# A nanobody against a DUF2625 domain-containing protein

The starting design was a 118-residue nanobody, set with all its binding loops (CDRs) against a DUF2625 domain-containing protein from Enterobacterales. Every structure you'll meet, and every gain, loss or draw, was computed rather than measured.

The target: MREMNQLVNTEDSAWPIIQNWLKDATNHTELLPVNKDLAETALYQLQVTTKSPMGALVYGSGGLLIDNGWLRIAGSGHPRLPRDPVSWTQRPEFAGVRALPIADDVAGGIFALNGGDLGEDTGCVG

The starting nanobody, numbered sequentially: QVQLQESGGGLVQPGGSLRLSCIASGRTSSIFSIGWFRQVPGKERTFVSGIGWLGGSTYYVNSVKGRFTISRDRAKNTVYLQMNSLKPEDTAVYYCAAQLWFDDGWYWGQGTQVTVSS

This is the structural model for those sequences.
């Protein structure tokens, strides 16, 4: 398990890039406020750096709502979207499946990355 | 693990139009975004336009707003850049690039030349 100082990168973070894209996006987007303790927990459990888009979203936000909430991308958790990719993948519907859910929509679609997209199984929880 | 192949470049007169295509292959389910960059010889690549893979949010630099349109066809794993009202200063090699959800940095295509000249 990498420590937080190895995961957080302020100089090459994807976060400013994501923020600029959302600021000028042509559709409605909303970043949910981050809770610092949830962000640190979620990033540490996820074991990706903030140079990656998922690391930046998890560490920088409680989630991302697109098209007035029609599409919901997980962050570190917020009352309006109380989930993060790691805790979400631990739910029973993902038992025995090597997939990491990252988003869903109001029609019930779940968007997940398969086990091959996760690389090695370091830090995985059953 | 993602490969990108651009096409659609060419020579066009000022005021003309071109449509660039970027076909993604490999681990395309991992794509967060695809963007277009351009490079003039001797200068650094600069960002032009981008599109989010899941949500379809689009972004443009000010110099191309209203002239360029980015779009995607997820069924074909393809992103398009429709370039209208082309100017000589749009002349460059255009690169397609992808960000993956868990990877640092960008994956790059080989580039396609766009030349706007009388």

In CDR3, Trp101 and Phe102 lay against a hydrophobic patch around the target's Met54 and Leu113. CDR2's Tyr59 rested on the target helix carrying Trp21 and Asp24, and CDR1's Arg27 formed a salt bridge with target Asp117.

## 1. p.Ser33Arg and p.Tyr59His

With these swaps, predicted affinity fell far below that of the starting design, which remained the working design. CDR1's Arg33 still touched target Trp21, and His59 kept the tyrosine's partners while adding target Ala25. The binder's Asp104 lost its hydrogen bond to target Thr49, but that hardly explained so large a drop.

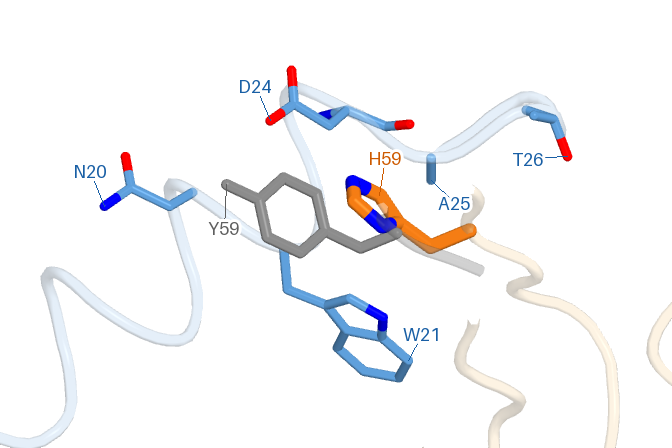
Here is p.Tyr59His by target Trp21 and Asp24, with the old side chain gray, the new orange and target residues blue. Only one of the repeated predictions is pictured each time, with dashes for its possible hydrogen bonds; some don't hold up in repeat predictions, and the text doesn't count them.

## 2. p.Phe102Leu

Given this swap, the nanobody was predicted to bind more strongly, so it became the working design. Leucine met the same target residues as phenylalanine: Val48, Met54, Leu100 and Leu113. Next door, the binder's Trp101 gained contact with target Pro53. Perhaps the smaller, more flexible side chain let CDR3 settle better.

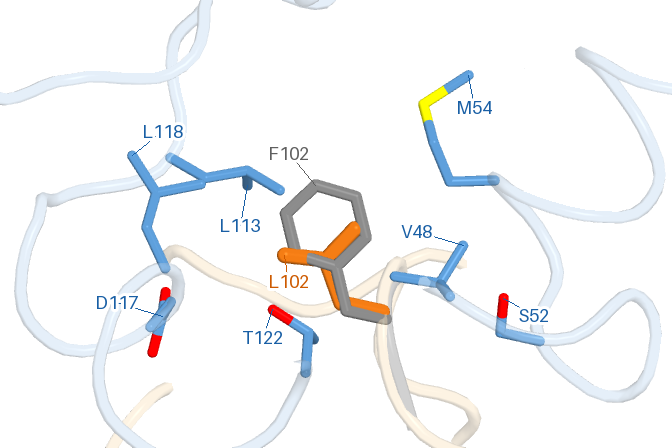
This is p.Phe102Leu among target Val48, Met54 and Leu113.

## 3. p.Gly55Leu

Predicted binding after this CDR2 swap was on par with the working design's, so glycine stayed. Leucine leaned on target Ile66, which glycine had only grazed. But other contacts disappeared, including the hydrogen bond from binder Ser57 to target Asn27, and the changes may have cancelled.

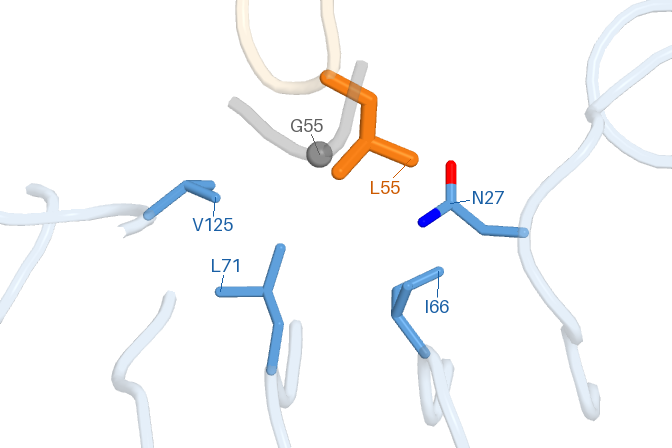
We see p.Gly55Leu near target Asn27, Ile66 and Leu71.

## 4. p.Tyr59Val and p.Trp101Leu

In the model, this pair left the nanobody worse at binding, and it was dropped. Val59 still touched target Trp21 and Asp24. Leu101 kept the backbone hydrogen bond to target Met54 but fell short of Pro53 and Ile73. That lost coverage was a plausible cause, though this candidate couldn't separate the swaps.

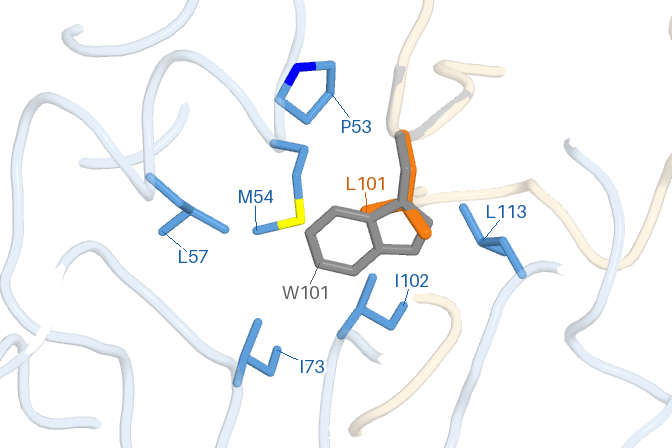
Here p.Trp101Leu faces target Pro53, Met54 and Ile73.

## 5. p.Phe32Asp and p.Gly105Ile

With these swaps, expected affinity decreased sharply, and neither was kept. CDR1's Phe32 had rested on target Ile18 and Pro53, while CDR3's Gly105 had brushed target Lys51. Afterwards, the nanobody couldn't be placed reliably. A charge against nonpolar residues could have done that, but so could stiffening the loop with isoleucine.

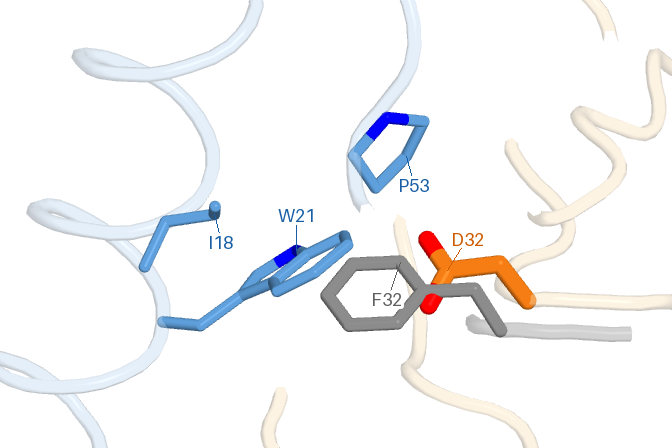
This shows p.Phe32Asp with target Ile18, Trp21 and Pro53.

## 6. p.Arg27Lys

In a word, the prediction was neutral, and arginine stayed. By now Arg27 only skimmed target Asp117, so there was apparently little to lose. Lysine kept the positive charge but found no lasting partner.

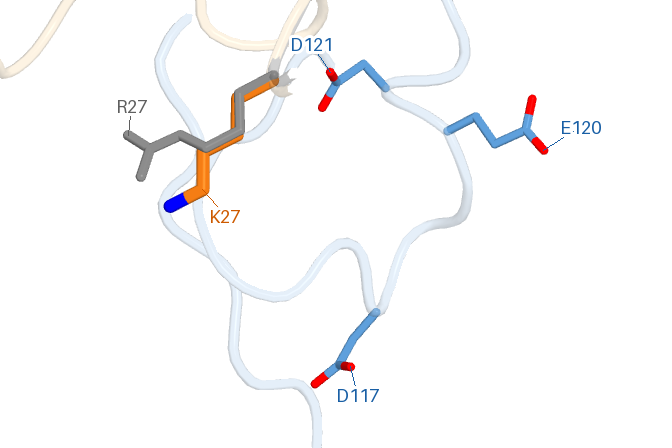
Here is p.Arg27Lys near target Asp117, Glu120 and Asp121.

## 7. p.Arg27Ser

Predicted affinity held about level with this swap, leaving the working design unchanged. Serine gave up both length and charge and made no consistent target contact, suggesting that neither property mattered much here.

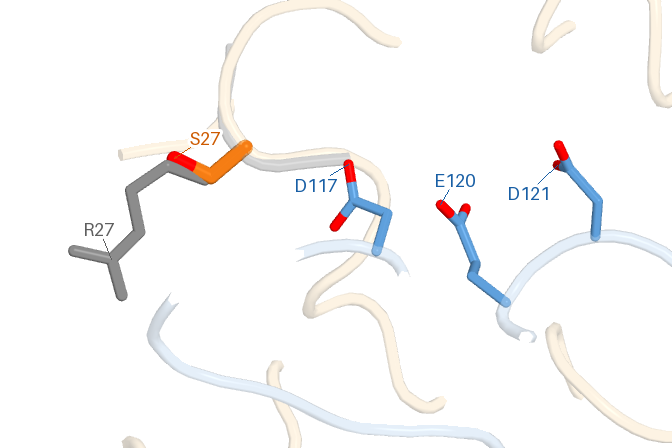
We see p.Arg27Ser with target Asp117, Glu120 and Asp121.

## 8. p.Tyr59Asn and p.Gly105Asp

So edited, the nanobody was expected to bind about as strongly, and the pair wasn't adopted. Asn59 stayed against target Trp21 and Asp24 and added a hydrogen bond to Asn20's backbone. Asp105 lacked even glycine's faint contact with target Lys51. Position 59 apparently could manage without a ring.

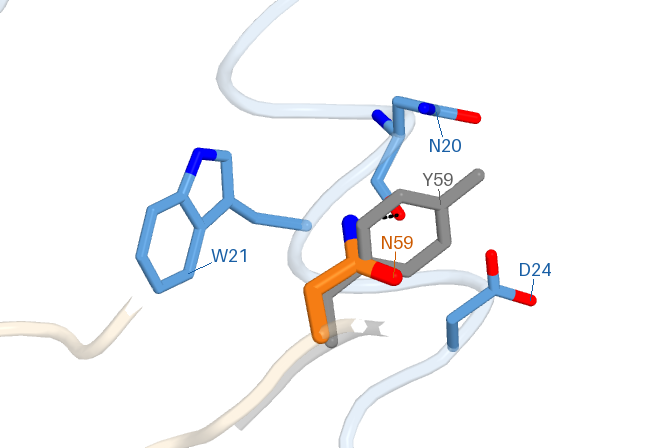
This is p.Tyr59Asn beside target Asn20, Trp21 and Asp24.

## 9. p.Trp101Leu

Computed binding after this swap alone was far worse than the working design's, so tryptophan stayed. Leucine again retained target Met54, Ile102 and Leu113 while losing Pro53 and Ile73. Being hydrophobic was seemingly not enough: it took the broad indole ring to span the patch. The contacts didn't explain why candidate 4 had suffered less.

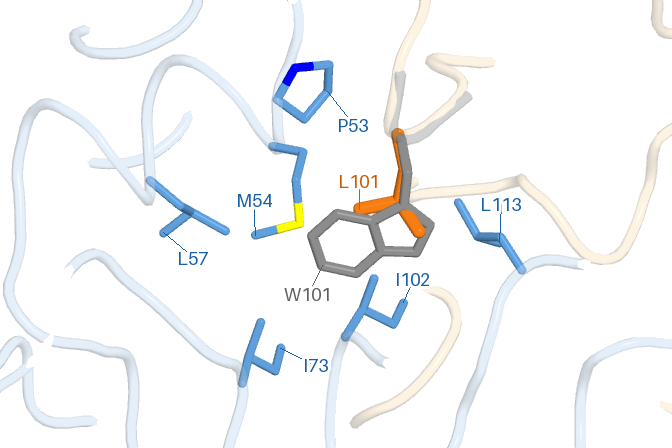
Here p.Trp101Leu appears with target Pro53, Met54, Ile73 and Ile102.

## 10. p.Leu54Ile

In the model, this CDR2 swap left binding essentially no better or worse, and leucine remained. Isoleucine kept the contact with target Phe111 and added Leu71 and Ile73, all strand residues. Notice that touching more residues didn't guarantee a gain.

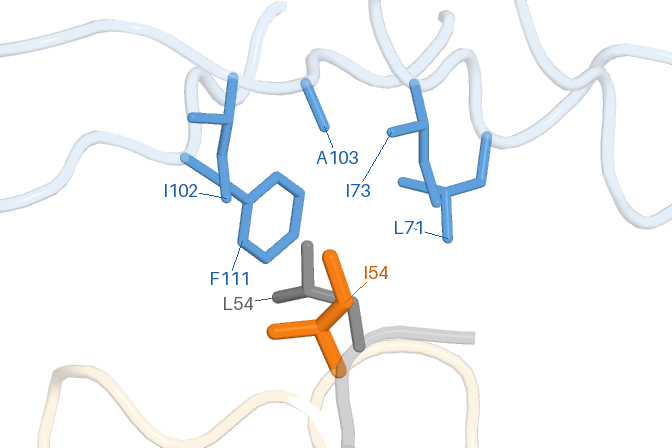
This shows p.Leu54Ile against target Leu71, Ile73 and Phe111.

## 11. p.Gly52Leu and p.Tyr59Arg

With these CDR2 swaps, expected affinity increased, and both entered the working design. Leu52 reached target Trp21, where glycine had offered nothing steady. Arg59 lay along target Asn20, Trp21 and Asp24, forming a salt bridge with the aspartate. Its long stem and charged tip plausibly suited that mixed surface, though neither swap was tested alone.

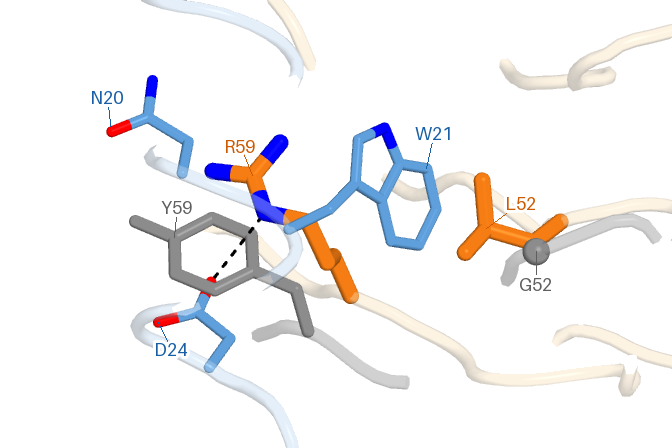
Here are p.Tyr59Arg and p.Gly52Leu by target Asn20, Trp21 and Asp24.

## 12. p.Leu100Tyr and p.Asp103Gly

My one-word summary of this prediction is worse, and the pair was discarded. Both CDR3 positions only grazed the target around Pro53, before and after. However, the binder's Leu102 lost target Val48 and Leu100, and its Gln99 lost target Ile17. The loop may have shifted, and CDR1's renewed bonds to target Asp117 didn't make up the loss.

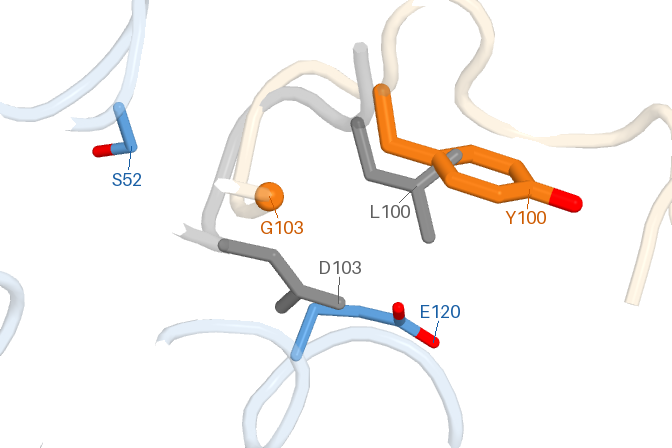
We see p.Asp103Gly and p.Leu100Tyr with target Ser52 and Glu120.

## 13. p.Gly55Asn and p.Trp106Tyr

Predicted affinity improved with this pair, which was carried forward. Asn55 lightly touched target Asn27, Ile66 and Leu71, where glycine had no regular contact. CDR3's Tyr106 settled against target Ile17, which tryptophan had only skimmed. The smaller ring may have fitted the helix better, but the credit couldn't be divided.

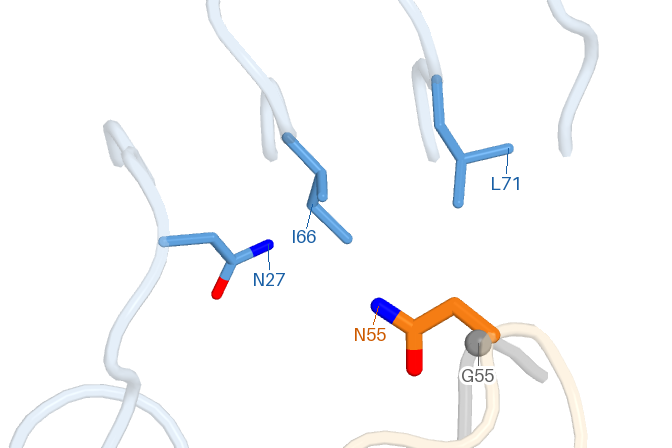
This is p.Gly55Asn near target Asn27, Ile66 and Leu71.

## 14. p.Arg59Tyr and p.Tyr106Pro

Edited this way, the nanobody was predicted to bind far less strongly, so the working design stood. Tyr59 touched target Trp21 and Ala25 but gave up Asn20 and the Asp24 salt bridge. Pro106 lost target Ile17, as did the binder's Gln99. Both swaps loosened contact with the same helix, and proline may also have distorted CDR3.

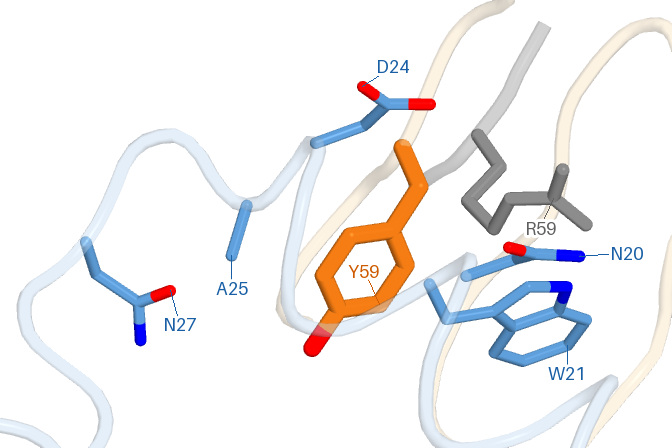
Here p.Arg59Tyr sits by target Asn20, Trp21, Asp24 and Ala25.

## 15. p.Leu102Ile and p.Asp104Gln

Computed binding after these swaps was worse than the working design's, and neither was retained. Ile102 kept target Val48 and Met54 but traded Leu100 and Leu113 for Leu118. Uncharged Gln104 still touched target Lys51, but lost aspartate's salt bridge to it and hydrogen bond to Thr49. Either change could have been responsible.

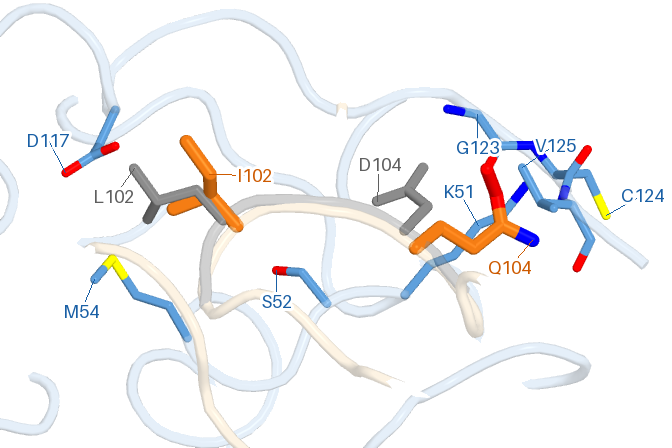
This shows p.Leu102Ile and p.Asp104Gln near target Lys51 and Met54.

## What this target wants

Candidate 13 was the best overall, carrying p.Gly52Leu, p.Gly55Asn, p.Tyr59Arg, p.Phe102Leu and p.Trp106Tyr. It was predicted to bind far better than the starting design, with a confidently modelled interface.

Its sequence: QVQLQESGGGLVQPGGSLRLSCIASGRTSSIFSIGWFRQVPGKERTFVSGILWLNGSTRYVNSVKGRFTISRDRAKNTVYLQMNSLKPEDTAVYYCAAQLWLDDGYYWGQGTQVTVSS

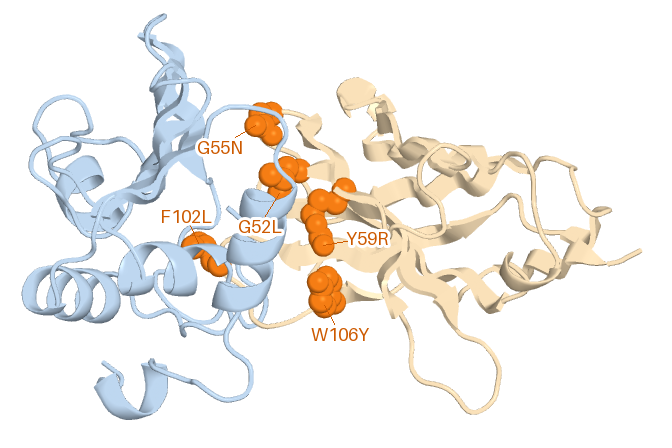
The whole final complex shows the target in pale blue and the nanobody in pale orange, with changed side chains as orange spheres.

The predictions favored a broad ring at binder position 101 and leucine at 102, covering the patch around target Met54. These had the clearest evidence, from single swaps.

Paired swaps pointed to a firm hold on the target's helix: nonpolar Phe32 and Leu52 against its Trp21, Tyr106 against its Ile17, and positive Arg59 opposite its Asp24. They also favored keeping acidic Asp104 beside target Thr49 and Lys51. Binder position 54 accepted leucine or isoleucine, while position 27 mattered little.

Above all, the predictions argued against shrinking Trp101. Arg33 with His59, Asp32 with Ile105, and Tyr59 with Pro106 were also combinations to avoid, as, less severely, were Tyr100 with Gly103 and Ile102 with Gln104.